Reading the interface of a minibinder against a GyrI-like protein

The target was a GyrI-like domain-containing protein, and the starting design was a three-helix minibinder of 91 residues.

Target sequence: MKYQITERNEPERHLAVTRFTTTVAEISTRMGAAFATVFGYLAEHGIDPAGAPTAYYVMGEDTFEVRVGCEVRDPVKPDDPIEPFVLPAAVTLSTVHVGPYDDLPNAYDALGTRAGELGLTLDPMHMWEEYLTGPEVPPNSQRTEIHWPLAA

Starting design: KMSVEQRLFMRMRSFAFEFFFIYMLFDEDDKEEVKSKMNKFYEKVEVLLKEFLESDDPDSEESLEEFMEEFKKLFKEFLSELKELLKKKRQ

The binder's first helix made most of the contacts, lying across the target's helices at residues 24–36 and 101–109 and reaching strand residues such as Tyr57, Met59 and Glu129. Its second helix rested against target residues 24–29, and its third touched Thr29 and Asp102 of the target.

All structures and effects described here were computed by prediction, and none was measured. Each round altered the binder's parent sequence, meaning the best design up to that point.

1. Phenylalanine 15 to histidine with methionine 68 to lysine, against the parent sequence: weaker predicted binding. Phe15 had grazed target Ser28 and Asp102, whereas histidine grazed only Ser28. Lys68 formed a salt bridge with Asp102, but the binder's Lys72 lost its own, so the pair may simply have traded one bridge for another while giving up hydrophobic bulk.

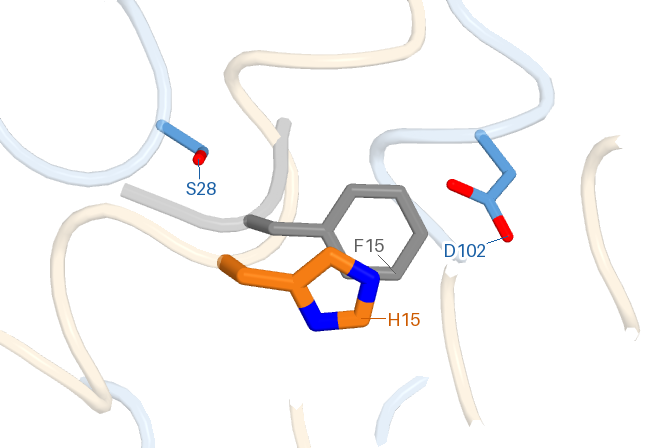
Phenylalanine 15 to histidine near target Ser28 and Asp102, with the old side chain gray, the new one orange and target residues blue. In every panel, a dashed line is a polar contact in that particular model; a bond that most other predictions lack is treated as absent in the text.

2. Swapped into the parent sequence, leucine 49 to isoleucine and phenylalanine 75 to glutamate greatly impaired predicted binding. Ile49 kept target Val24 and added Ala25, while Glu75 lost a marginal contact with target Ser28. These small shifts hardly explained the result, although a charge in place of phenylalanine may have disturbed the binder's own packing.

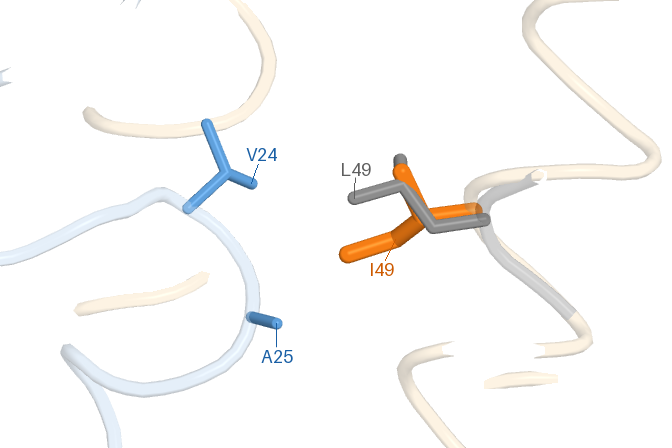
Leucine 49 to isoleucine beside target Val24 and Ala25.

3. With arginine 13 to asparagine and glutamate 46 to leucine, the modelled grip on the target loosened. Asn13 retained the hydrogen bond to target Tyr57 but, being short and neutral, lost the salt bridge with Glu129. Leu46 removed a like-charge encounter with target Glu26 and touched Ala25. The missing bridge was the likelier cause.

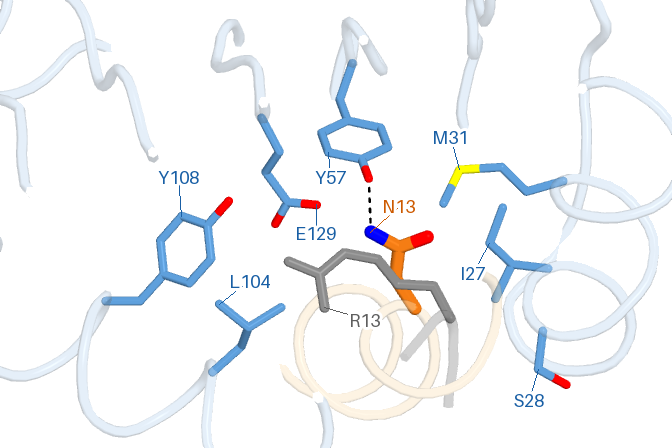
Arginine 13 to asparagine among target Ile27, Met31, Tyr57 and Glu129.

4. Phenylalanine 9 to proline with tyrosine 23 to leucine gave far weaker predicted binding than the parent sequence. The variant could not be placed reliably on the target. Phe9 had nestled among target Ile27, Tyr57, Met59 and Phe64, and Tyr23 had covered Ala33 and Ala36. Proline removes a ring and a backbone hydrogen bond donor, so it plausibly harmed both packing and helix, though it was not tested alone.

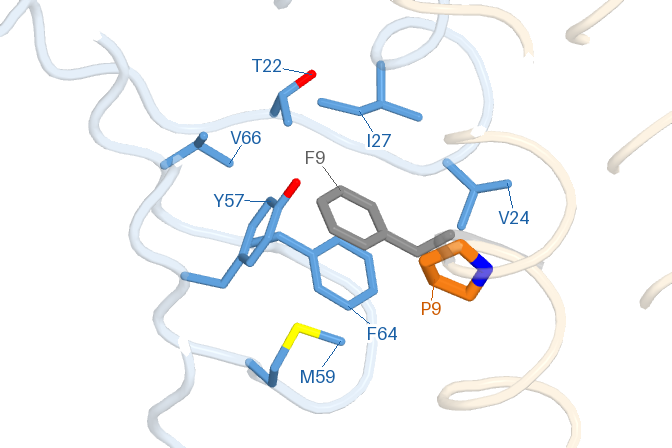
Phenylalanine 9 to proline, overlaid on the parent's pose, with target Ile27, Tyr57, Met59 and Phe64.

5. Introducing serine 3 to asparagine did not appreciably alter predicted binding. A glancing contact with target Glu61 became a hydrogen bond to its backbone. Such a bond between loops probably competes with water and earns little, and Ser3 stayed.

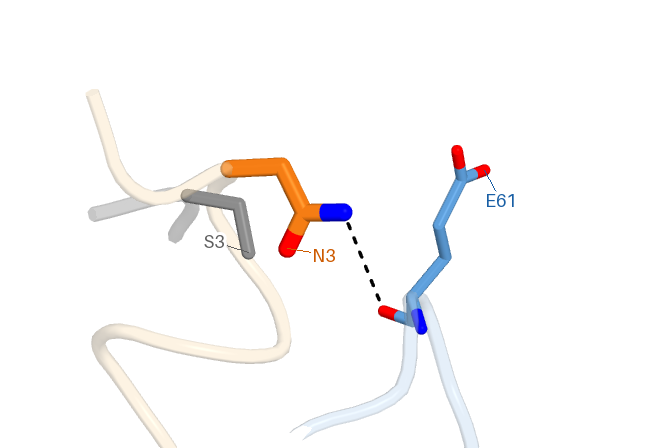
Serine 3 to asparagine beside target Glu61.

6. The computed grip of the glutamate 46 to histidine variant neither tightened nor loosened. Like leucine earlier, histidine removed the like-charge pairing with target Glu26 and met Ala25. That repulsion apparently mattered little, which pointed further toward position 13 as the trouble in round 3.

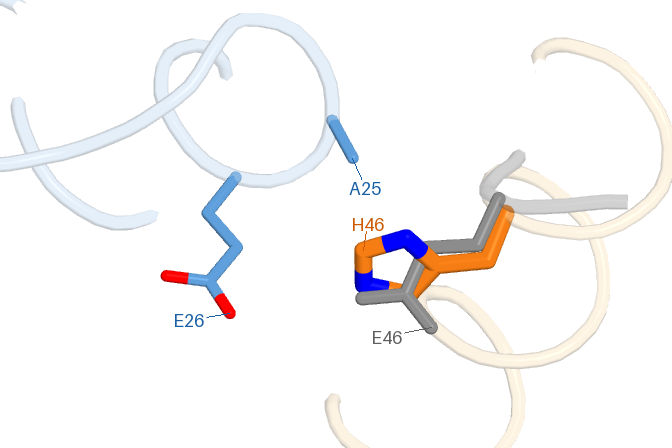
Glutamate 46 to histidine near target Ala25 and Glu26.

7. Glutamate 5 to arginine with leucine 49 to arginine, against the parent sequence: weaker in the model. Arg5 turned a simple contact with target Asp62 into a salt bridge, but Arg49 left target Val24, which leucine had covered. Losing that hydrophobic contact may have outweighed the new charge pair.

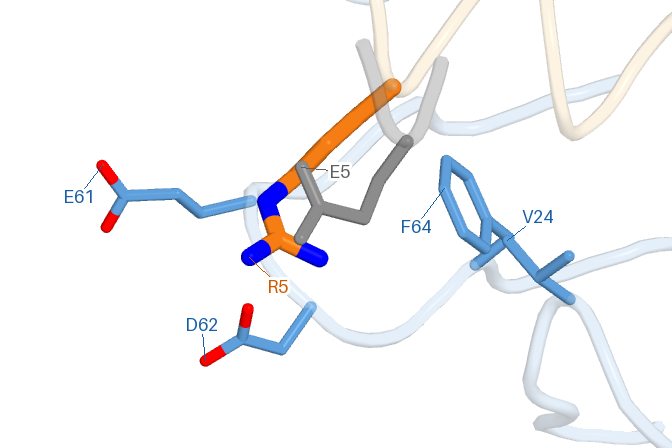
Glutamate 5 to arginine with target Glu61, Asp62 and Phe64.

8. In the parent sequence, phenylalanine 17 to leucine left predicted binding about the same and was not retained. Leucine reached the same target rings, Phe35, Tyr101 and Tyr131, suggesting that this site needed hydrophobic bulk more than aromaticity.

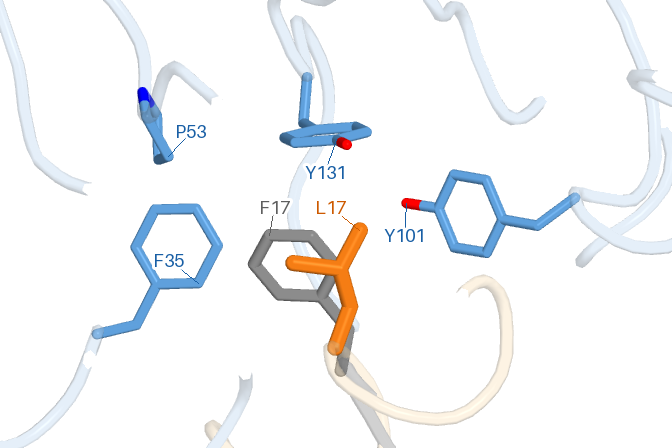
Phenylalanine 17 to leucine among target Phe35, Tyr101 and Tyr131.

9. With phenylalanine 21 to glutamate, the predicted grip tightened, and this variant became the parent sequence. Both side chains lay against target Pro135. Elsewhere, binder Arg13 gained contact with target Leu104 while a few other contacts lapsed. Glutamate may suit this edge of the interface, but the contacts offered no clear explanation.

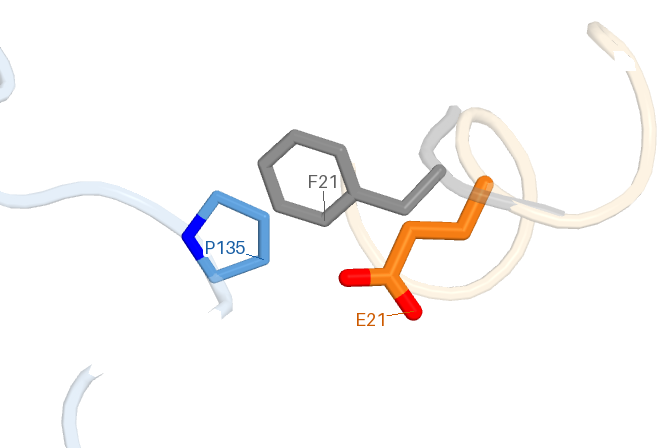
Phenylalanine 21 to glutamate beside target Pro135.

10. Arginine 13 to leucine with phenylalanine 17 to isoleucine was predicted to bind far more weakly than the parent sequence. Leu13 could neither hydrogen bond to target Tyr57 nor pair with Glu129. Ile17 kept target Tyr101 and Tyr131 but lost Met31 and Phe35. Both losses may have contributed, and since leucine had been tolerated at 17, any cost there probably reflected isoleucine's branched shape.

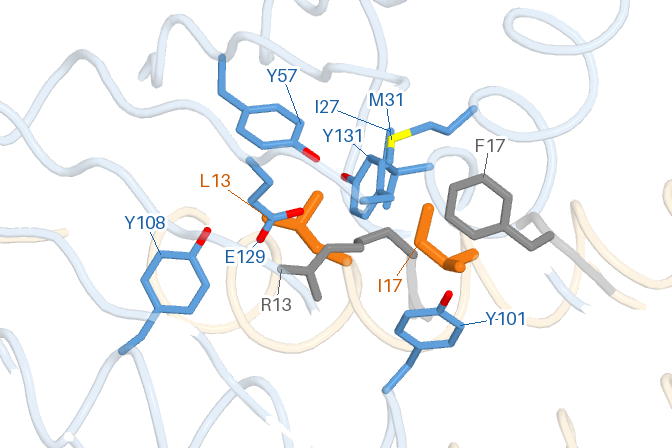
Arginine 13 to leucine and phenylalanine 17 to isoleucine, with target Tyr57, Tyr101, Glu129 and Tyr131.

11. Swapping in alanine 16 to glutamine made no real difference to modelled binding. Gln16 still touched target Met31 and added a backbone-to-backbone hydrogen bond with Ser28. However, binder Phe17 lost Met31 and Arg13 lost target Leu104, so gains and losses may have cancelled. Ala16 stayed.

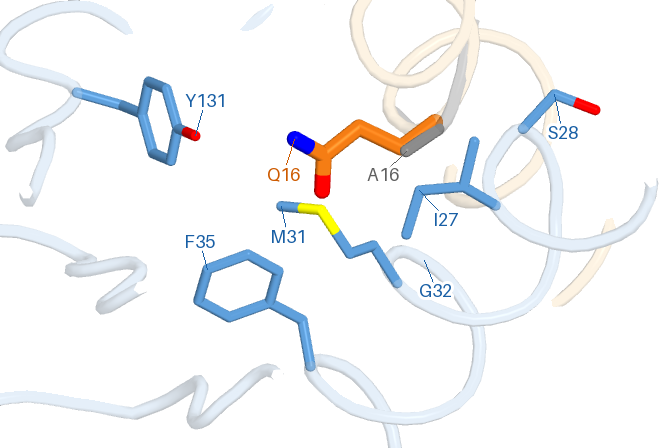
Alanine 16 to glutamine near target Ser28 and Met31.

12. The expected grip of the phenylalanine 75 to leucine variant was essentially unchanged. Like glutamate in round 2, leucine gave up the faint contact with target Ser28, so that contact seemed dispensable. If position 75 contributed to the earlier drop, charge was a likelier reason than the missing ring.

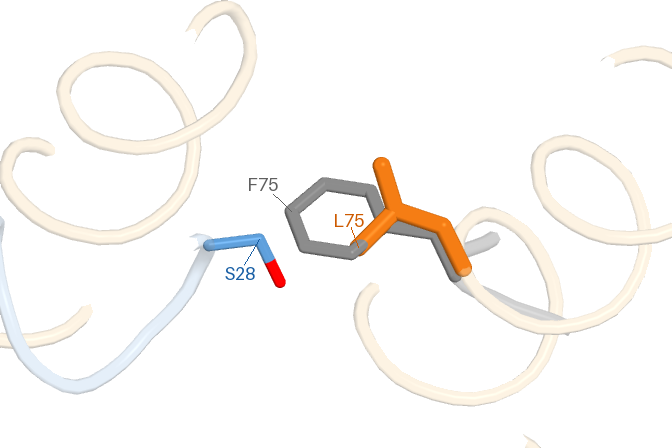
Phenylalanine 75 to leucine near target Ser28.

13. Arginine 11 to lysine with arginine 13 to lysine, against the parent sequence: equivalent predicted binding, so neither was kept here. Lys11 gave up a salt bridge and a backbone hydrogen bond with target Asp102 and only skimmed Pro105. Lys13 lost the hydrogen bond to target Tyr57 but preserved the Glu129 bridge. Alongside the asparagine and leucine variants, this suggested that positive charge was the key feature at 13.

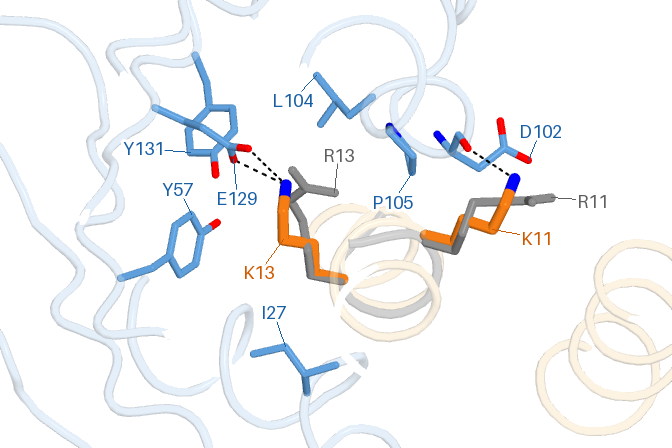
Arginines 11 and 13 to lysine, with target Tyr57, Asp102, Pro105 and Glu129.

14. Placed in the parent sequence, arginine 11 to lysine and methionine 12 to threonine boosted predicted binding, and both were carried forward. Lys11 again let go of target Asp102. Met12 had leaned on target Val24, whereas Thr12 hydrogen bonded to its backbone. That bond was a plausible source of the gain, although the two substitutions were not separated.

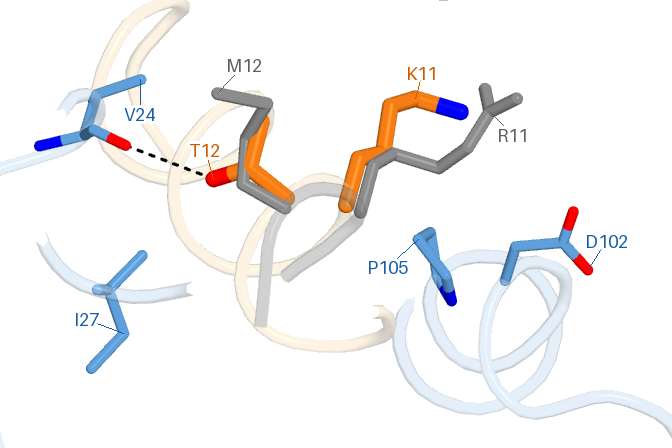
Methionine 12 to threonine and arginine 11 to lysine, with target Val24, Ile27, Asp102 and Pro105.

15. With threonine 12 to isoleucine, the computed grip loosened. Isoleucine touched target Ile27 and Ser28 but lost the hydrogen bond to Val24, which binder Leu8 also stopped contacting. Both side chains branch close to the backbone, so this single substitution suggested that threonine's small size and hydroxyl were what suited the site.

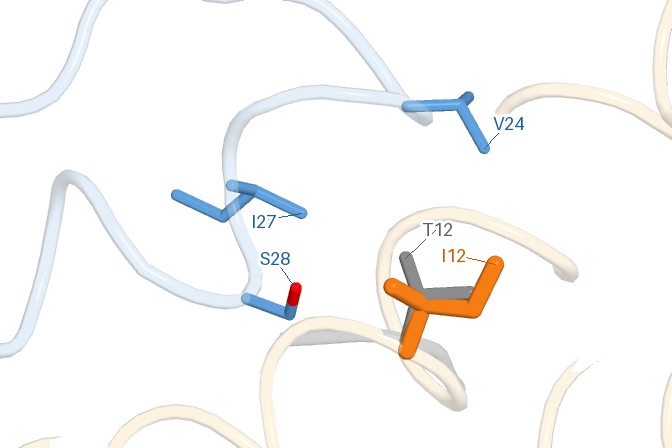
Threonine 12 to isoleucine near target Val24, Ile27 and Ser28.

16. Methionine 10 to leucine with tyrosine 42 to glutamate gave stronger predicted binding, and the pair entered the parent sequence. Leu10 kept target Tyr108 but left Met59. Glu42 preserved the hydrogen bond to target Thr29 and gained a salt bridge with Arg30, despite sitting near the like-charged Glu26. The bridge may have helped, but neither substitution was tested alone.

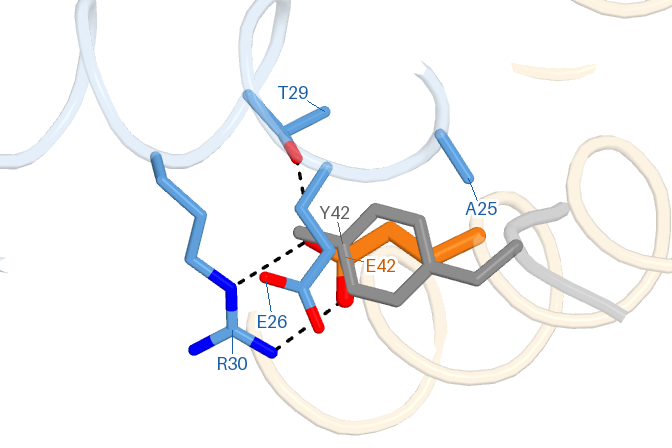
Tyrosine 42 to glutamate among target Glu26, Thr29 and Arg30.

17. Exchanging phenylalanine 20 to tryptophan did not noticeably alter predicted binding, and Phe20 remained. Tryptophan covered target Gly32, Phe35 and Ala36 as before and also reached Phe39. The surface evidently had room for a larger ring without rewarding it.

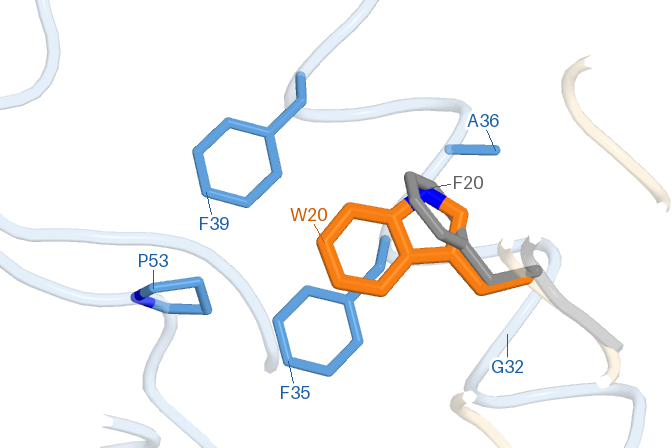
Phenylalanine 20 to tryptophan against target Gly32, Phe35, Ala36 and Phe39.

The best design was the one from round 16, carrying Leu10, Lys11, Thr12, Glu21 and Glu42. It had a confidently modelled interface and was predicted to bind far better than the starting design.

Final design: KMSVEQRLFLKTRSFAFEFFEIYMLFDEDDKEEVKSKMNKFEEKVEVLLKEFLESDDPDSEESLEEFMEEFKKLFKEFLSELKELLKKKRQ

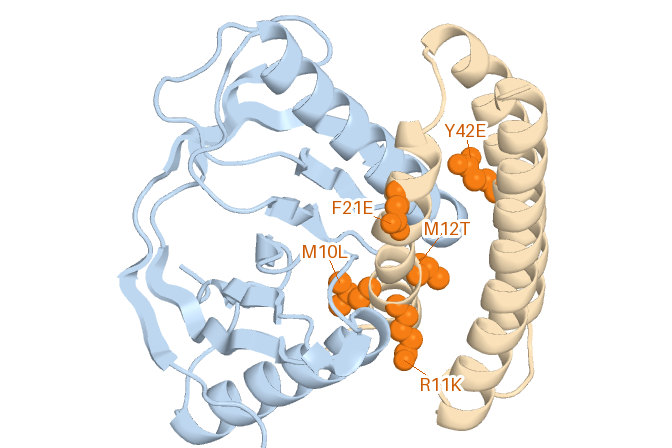
The whole final complex, with the target pale blue, the binder pale orange and side chains that differ from the start shown as orange spheres.

For this target, the predictions favored an unbroken first helix with hydrophobic anchors: Phe9 among target Ile27, Tyr57, Met59 and Phe64, phenylalanine or leucine at 17 against target Phe35, Tyr101 and Tyr131, and an aromatic ring at 20 over target Gly32 and Ala36. Among the polar contacts, they favored arginine or lysine at 13 facing target Glu129 and threonine at 12 bonding to the backbone of target Val24. Glutamate was preferred at 21, and glutamate at 42 beside target Arg30 was favored together with Leu10.

The predictions argued against isoleucine at 12 and, with less certainty because the substitutions came in pairs, against proline at 9, a neutral residue at 13, isoleucine at 17, and charges at the hydrophobic positions 49 and 75. Extra contacts at binder positions 3, 16, 20 and 46 brought no clear predicted benefit.